# Nanobody variants against a CheW-like protein

One isoleucine, on a strand of the CheW-like protein from Eubacteriales, lay where the CDR1 and CDR3 loops of the starting nanobody converged. All structures here were computed, and every verdict on binding came from prediction rather than measurement.

Target sequence: MKVQERLDSPHQEDEEIKKRYLTFWIEHQLFGMPIAQVVQIVGIQEITELPDQPDYAKGVISLRGQIIPVIDVRLRFGKREAEYTDRTCIIITRVSGRDFGLIVDEVDEVTDILPERISPPPQMKKETVETYLTGIARLGAAEDQKDKIVLLVHPGRILGEEEAEALAEPAKE

Starting nanobody: QLQLVESGGGLVQAGGSMRLSCAASRNIIIYEQGWHRQAPGKQRELVAKIEGGSTDYADSVKGRFTISRDNTKNTVYLQMNSLKVEDTAVYYCAAGYAYSPHIYWGQGTQVTVSS

Predicted complex (target, then binder):
Amino acid sequence: MKVQERLDSPHQEDEEIKKRYLTFWIEHQLFGMPIAQVVQIVGIQEITELPDQPDYAKGVISLRGQIIPVIDVRLRFGKREAEYTDRTCIIITRVSGRDFGLIVDEVDEVTDILPERISPPPQMKKETVETYLTGIARLGAAEDQKDKIVLLVHPGRILGEEEAEALAEPAKE
Amino acid sequence: QLQLVESGGGLVQAGGSMRLSCAASRNIIIYEQGWHRQAPGKQRELVAKIEGGSTDYADSVKGRFTISRDNTKNTVYLQMNSLKVEDTAVYYCAAGYAYSPHIYWGQGTQVTVSS
């Protein structure tokens, strides 16, 4: 039922899965994360706020009896908060046995990104760049389209290890 | 962006079989997919749904219809067996995310079951 279940089978296609990314939009910029980290994508739901949290830590949602923390990626990236729409999604990700949700403006697609198309991130303020980006990809477009620039991120860098460790327990069903 | 195109509909005698196909314009691994139908004078209803490895069916088609998916072809199928006149409807392919109000729909394909 979940994306992770579709990808858990150890088959001859493991190398193809490793080059697959889920792309998504934050404020007109395209980001990508490894598909292997994606458990499920759901629409926006009611969020139960938690006290004494940063503004980007919007709270928790309940999915099939699991309590899953959600992070507003706009706010995590220091951008202005925006109203959620019918295109707003929560990407449920798993890092080190922990599930958490990333609220994004819109999911784009699943696509292959060849390693040779990935460059190191450009030098920016160290705190910002080293927190989120793992690379920058230039995707070839169909004839007459502009190249797509995709900012690659790892979900764990978005949430931070401490928040991820506080919530998930790998032995839990 | 995601586009869905149904095919395989047509005329079939009661008791017969038919297979519907739904080709997607993009990789479908991240979507829940389903088939809906709308009979004349009735509201559109869910017929079958597939998400991950799980399937679910309307009571009226259990045991007769089978939904399946080929991720390498980005295609979802509905195998319809033991067709009844009551199965006459326009069949629509659908895709979306769980709990999302945004649903991508195909154009529909007519299935007519004659007695």

With each chain numbered sequentially, that isoleucine was target Ile41, touched by nanobody Ile30 and Tyr97. Each mutant was made from, and compared with, the best design so far. Changed residues always belong to the nanobody, and their contact partners to the target.

## I30F

Ile30 in CDR1 rested against target Leu22, Ile41 and Val110. With phenylalanine there, predicted affinity was much higher, and the change was kept. The ring left Leu22 but retained the other partners and reached Ile35 and Val38, probably filling this hydrophobic patch more completely. Nanobody Glu51 also gained a hydrogen bond to target Gln40.

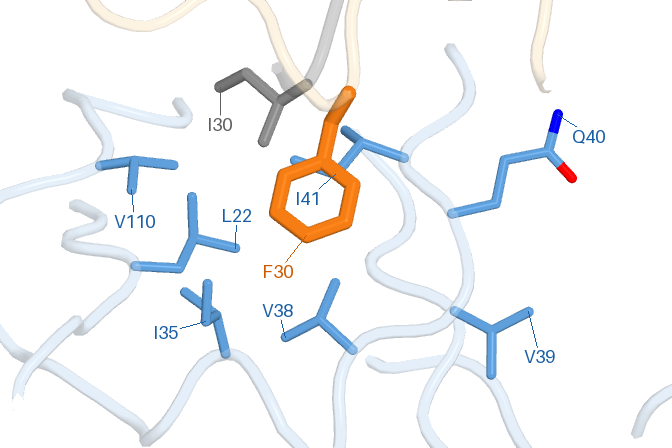
I30F, with the old side chain gray, the new one orange, and target residues including Ile35, Val38 and Ile41 blue. These views use one predicted model apiece and draw its polar contacts as dashes; the description keeps to bonds found in a majority of the models.

## F30M/A98I/P101N

Phe30 occupied that patch, while in CDR3 Ala98 made a backbone hydrogen bond with target Gly43 and Pro101 touched Asp86. The calculation strongly disfavored this mutant. No reliable binding mode emerged, so the loss could not be traced to particular contacts.

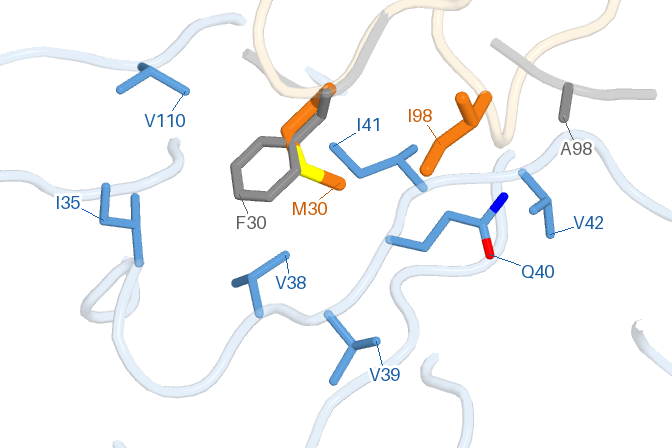
F30M and A98I, overlaid on the earlier pose, near target Val38, Ile41 and Val42.

## R26L/N27S/Y97M

In CDR1, Arg26 formed salt bridges with target Asp108 and Glu109, and Asn27 touched Val110. Tyr97 in CDR3 covered Ile41, Val42, Cys89 and Val107. Predicted affinity fell sharply, and the nanobody could not be placed with confidence. Losing either the charge pairing or the ring may have contributed.

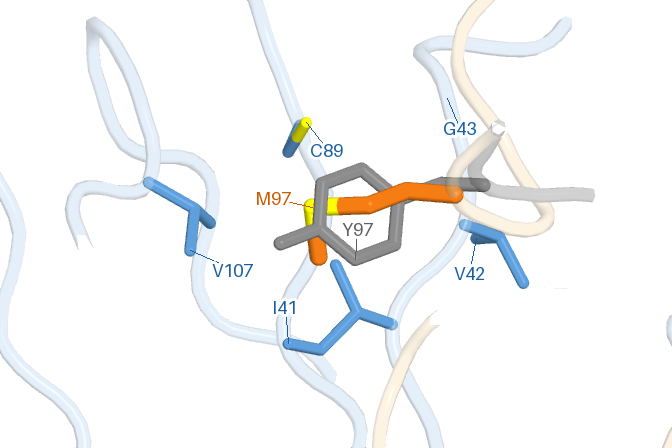
Y97M, overlaid on the earlier pose, near target Ile41, Cys89 and Val107.

## F30K/Y99L/S100H

Besides Phe30, this mutant altered two CDR3 residues: Tyr99, which lay against target Val42, Gln45 and Leu63, and Ser100, which grazed Gly43 and Asp86. It was heavily disfavored by the calculation and gave no dependable complex. Placing charged lysine in the hydrophobic patch was one plausible cost.

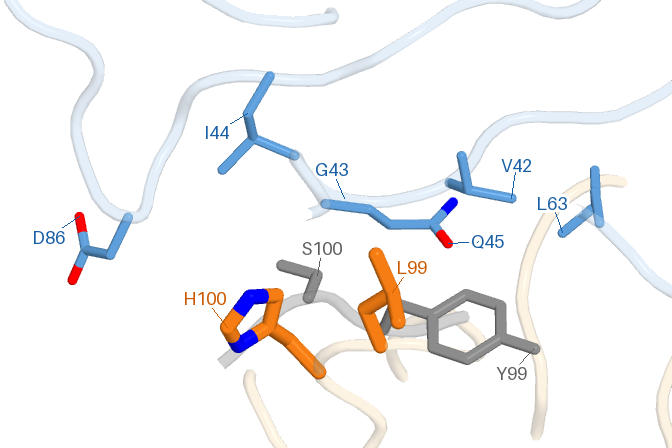
Y99L and S100H, overlaid on the earlier pose, near target Gln45, Leu63 and Asp86.

## Y97F/A98E/Y99G

Tyr97 faced the target surface around Cys89, Ala98 bonded to the Gly43 backbone, and Tyr99 reached Val42, Gln45 and Leu63. Predicted affinity was higher, and all three changes were carried forward.

Phe97 kept the tyrosine's partners, suggesting that the hydroxyl was dispensable, while Gly99 only brushed Gly43 and Ile44. Glu98 preserved the backbone bond and added a hydrogen bond to target Gln40 and a salt bridge with Arg64, which lost its pairing with nanobody Glu51. These polar contacts may explain the gain, although no change was tested alone.

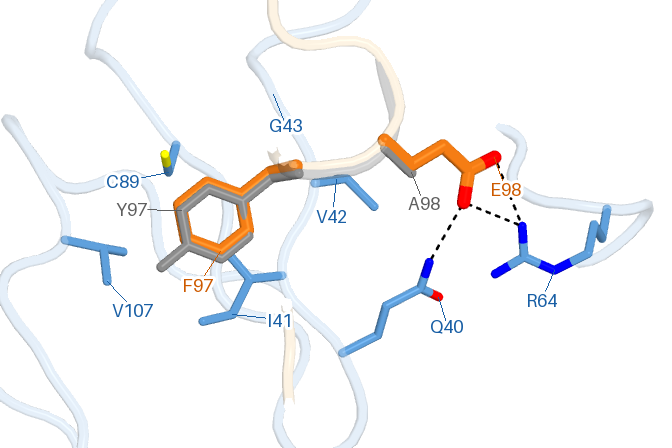
Y97F and A98E beside target Gln40, Arg64 and Cys89.

## N27Y/F30L/F97M

Asn27 touched target Val110, and Phe30 and Phe97 shared Ile41. Replacing all three left predicted affinity far lower. The placement became uncertain, perhaps because flexible aliphatic chains could not stand in for both rings at once.

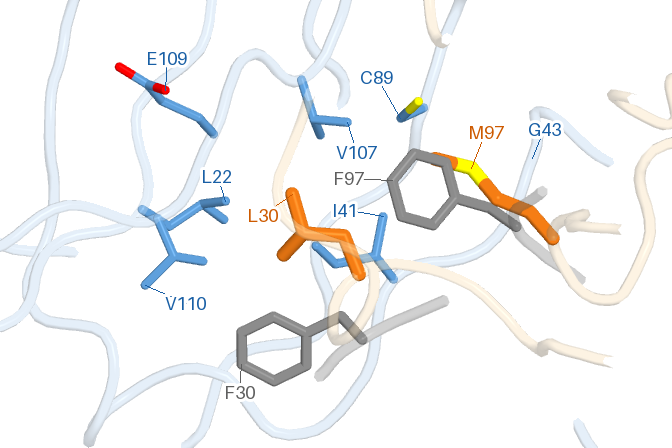
F30L and F97M with target Ile41, Cys89 and Val110.

## R26Y/F97Y/G99D

Arg26 paired with target Glu109 but also lay near the like charge of Lys148. Phe97 covered the surface around Cys89, and Gly99 skimmed Gly43 and Ile44. This combination was strongly disfavored by the calculation, with no trustworthy pose. Since earlier designs had accommodated Tyr97, suspicion fell more on the lost arginine or the added aspartate.

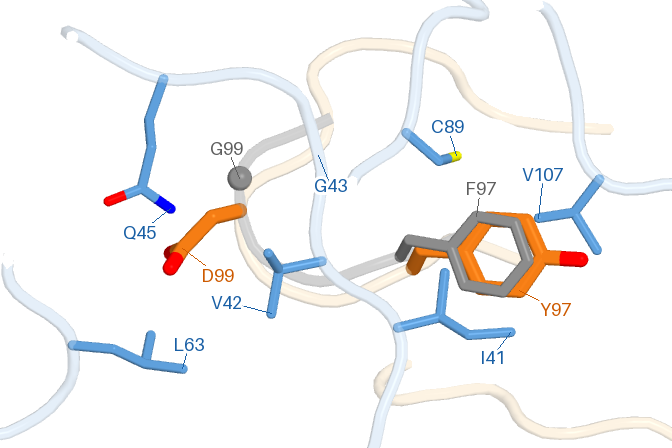
F97Y and G99D near target Val42, Leu63 and Cys89.

## R26D/N27M/F30R

These CDR1 positions contacted target Glu109, Val110 and the Ile35 patch, respectively. Much lower predicted affinity followed, without a credible complex. Aspartate would probably be repelled by the target's acidic pair, and arginine would be costly to bury among aliphatic side chains.

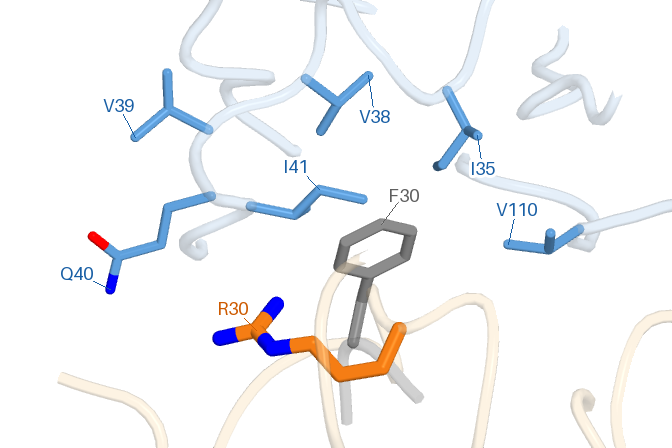
F30R with target Ile35, Val38, Ile41 and Val110.

## R26N/F30W/H102E

Arg26 paired with target Glu109, Phe30 sat in its patch, and His102 in CDR3 touched Asp86 and hydrogen-bonded to Arg87. The calculation disfavored the mutant by a wide margin and found no convincing placement. Tryptophan may have been too bulky, but losing the polar contacts could equally have been responsible.

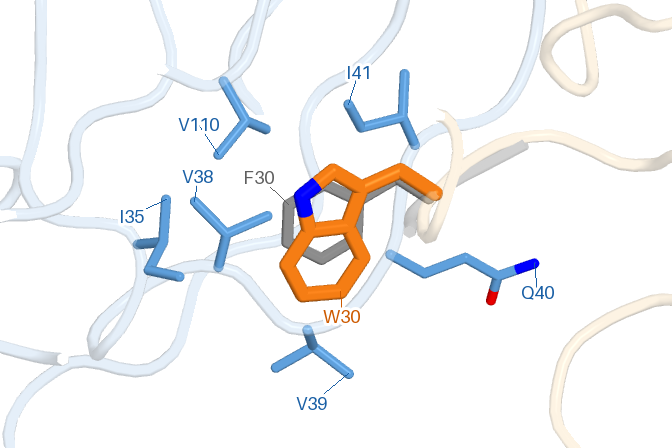
F30W, overlaid on the earlier pose, near target Ile35, Val38 and Ile41.

## S54D

Ser54 in CDR2 had no persistent contact with the target. Predicted affinity was essentially unchanged, and the change was not retained. Aspartate found no stable partner either, which probably explained its neutrality.

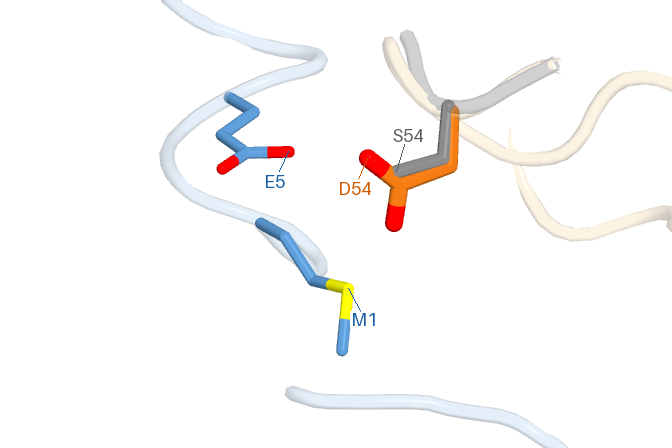
S54D with target Met1 and Glu5, the old binder overlaid on the new pose.

## E98Y

Glu98 engaged target Gln40, Arg64 and the Gly43 backbone. This single change made predicted affinity much lower and left the binding mode unresolved. Tyrosine could not supply the salt bridge, but uncharged alanine had been tolerated here, so bulk was probably part of the problem.

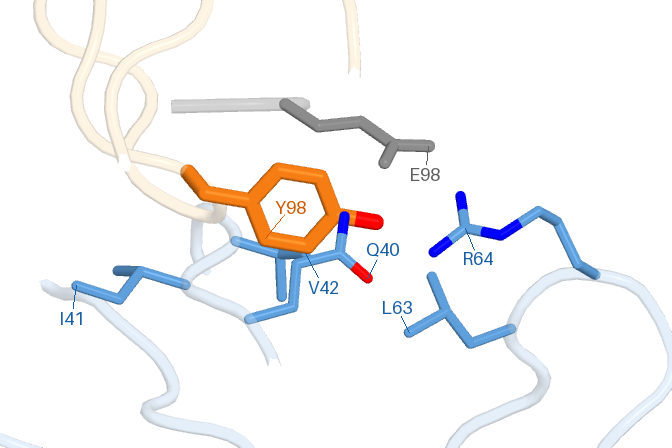
E98Y, overlaid on the earlier pose, near target Gln40 and Arg64.

## N27Q/H102W/Y104N

Asn27 lay against target Val110, His102 engaged Asp86 and Arg87, and Tyr104 in CDR3 grazed Arg87 and Glu106. The mutant was strongly disfavored by the calculation. Gln27 added hydrogen bonds to target Arg20 and the Val110 backbone, but Trp102 made no lasting contact and Asn104 only brushed Arg87. Losing the histidine's contacts may have outweighed the new bonds.

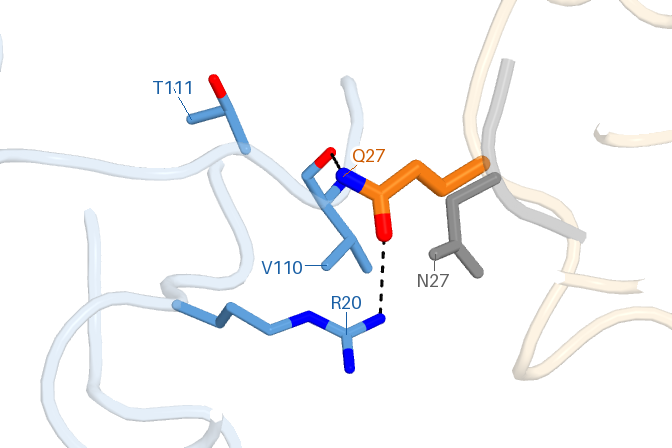
N27Q beside target Arg20, Val110 and Thr111.

## E51Y/G53T/D56Y

In CDR2, Glu51 hydrogen-bonded to target Gln40, whereas Gly53 and Asp56 had no regular partners. The calculation favored this mutant, which became the best design so far. Tyr51 now lay against Gln40, Thr53 and Tyr56 remained unengaged, and nanobody Arg26 was no longer close to target Lys148. Packing by Tyr51 was the most direct explanation, though its effect was not isolated.

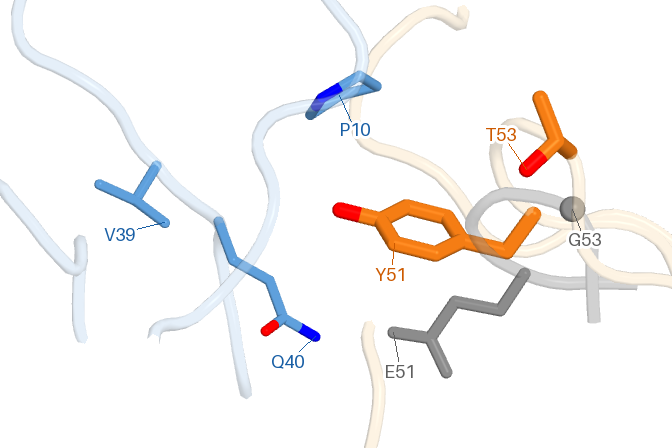
E51Y and G53T with target Pro10, Val39 and Gln40.

## R26Q/I29T/F97V

Arg26 bridged target Asp108 and Glu109, Ile29 in CDR1 touched Pro10, and Phe97 covered Ile41, Val42, Cys89 and Val107. Predicted affinity dropped steeply. Gln26 hydrogen-bonded to Asp108 but formed no salt bridges, Thr29 merely grazed Val110, and Val97 fell short of Val107. Nanobody Glu98 also lost its bond to Gln40. New bonds from nanobody Asn27 and Ser100 to the target backbone apparently did not compensate.

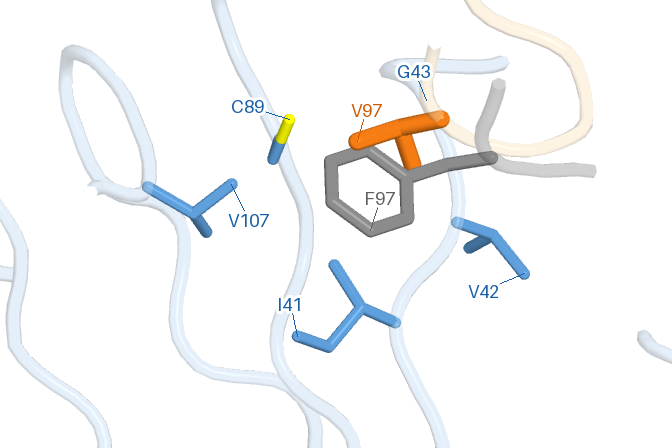
F97V near target Ile41, Cys89 and Val107.

## F30L/Y51L/Y56D

Phe30 occupied the hydrophobic patch, Tyr51 leaned on target Gln40, and Tyr56 had no steady partner. This mutant had lower predicted affinity. Leu30 kept the ring's partners and added Leu22, while Leu51 scarcely reached Gln40. Looser packing at Gln40 or a poorer fit in the patch could account for the decline.

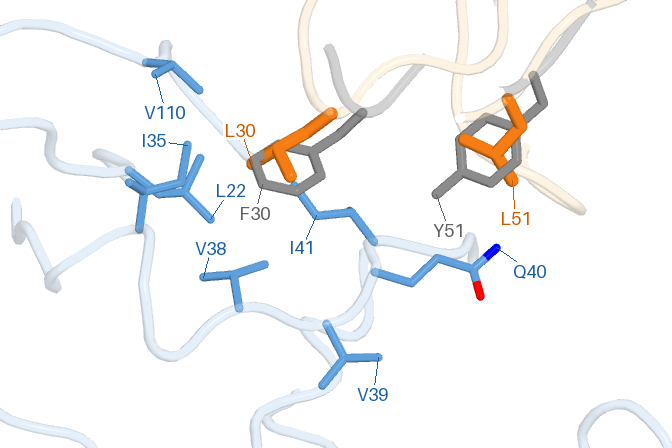
F30L and Y51L with target Leu22, Gln40 and Ile41.

## Y51E/F97S/P101S

Tyr51 contacted target Gln40, Phe97 the surface around Cys89, and Pro101 the loop residue Asp86. The calculation heavily disfavored these changes and yielded no reliable complex. Glu51 had been tolerated earlier, so the serines were likelier causes, perhaps by uncovering hydrophobic surface and loosening CDR3.

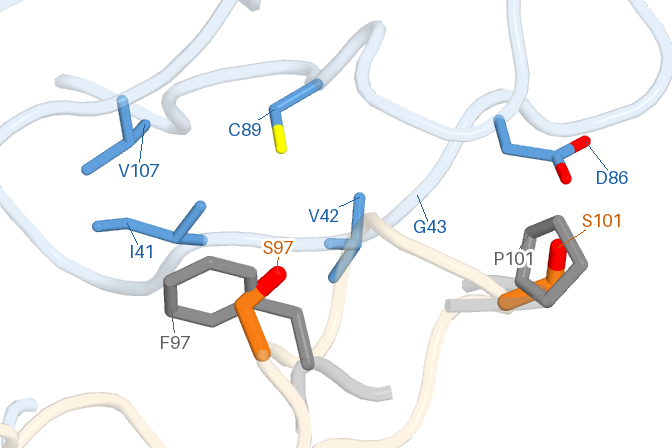
F97S and P101S, overlaid on the earlier pose, near target Ile41, Asp86 and Cys89.

## I30F/E51Y/G53T/D56Y/Y97F/A98E/Y99G

The best design overall carried these seven changes. Its interface was modelled with confidence, and its predicted affinity was much higher than that of the starting nanobody.

Final sequence: QLQLVESGGGLVQAGGSMRLSCAASRNIIFYEQGWHRQAPGKQRELVAKIYGTSTYYADSVKGRFTISRDNTKNTVYLQMNSLKVEDTAVYYCAAGFEGSPHIYWGQGTQVTVSS

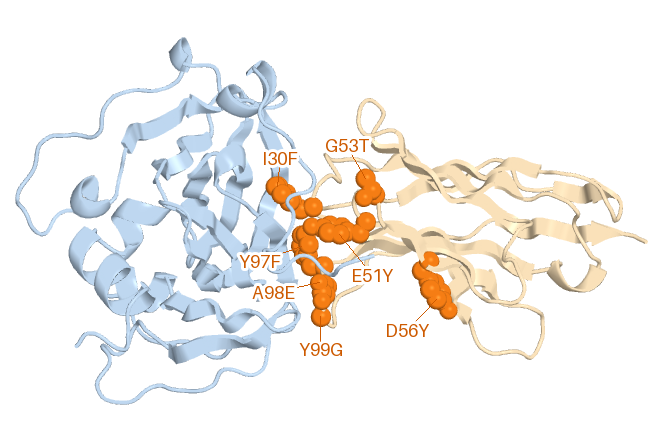
The final complex, with the target pale blue, the nanobody pale orange, and side chains that differ from the start as orange spheres.

The predictions favored two phenylalanines around target Ile41: nanobody Phe30 toward Ile35, Val38 and Val110, and Phe97 toward Val42, Cys89 and Val107. Complementary charges flanked this core, with Arg26 meeting target Asp108 and Glu109, and Glu98 meeting Arg64 while bonding to Gln40 and the Gly43 backbone. At the edges, the favored design set Tyr51 against target Gln40, Pro101 against Asp86 and His102 against Arg87. Position 99 needed no side chain in this context, and position 54 accepted serine or aspartate.

The calculation disfavored a bulky ring at 98. It also disfavored mutants that replaced Phe30, removed the ring at 97, or gave up Arg26 or His102, even when new hydrogen bonds formed elsewhere. Among these preferences, only phenylalanine over isoleucine at 30 and glutamate over tyrosine at 98 rested on single changes, and the rest were inferred from combinations.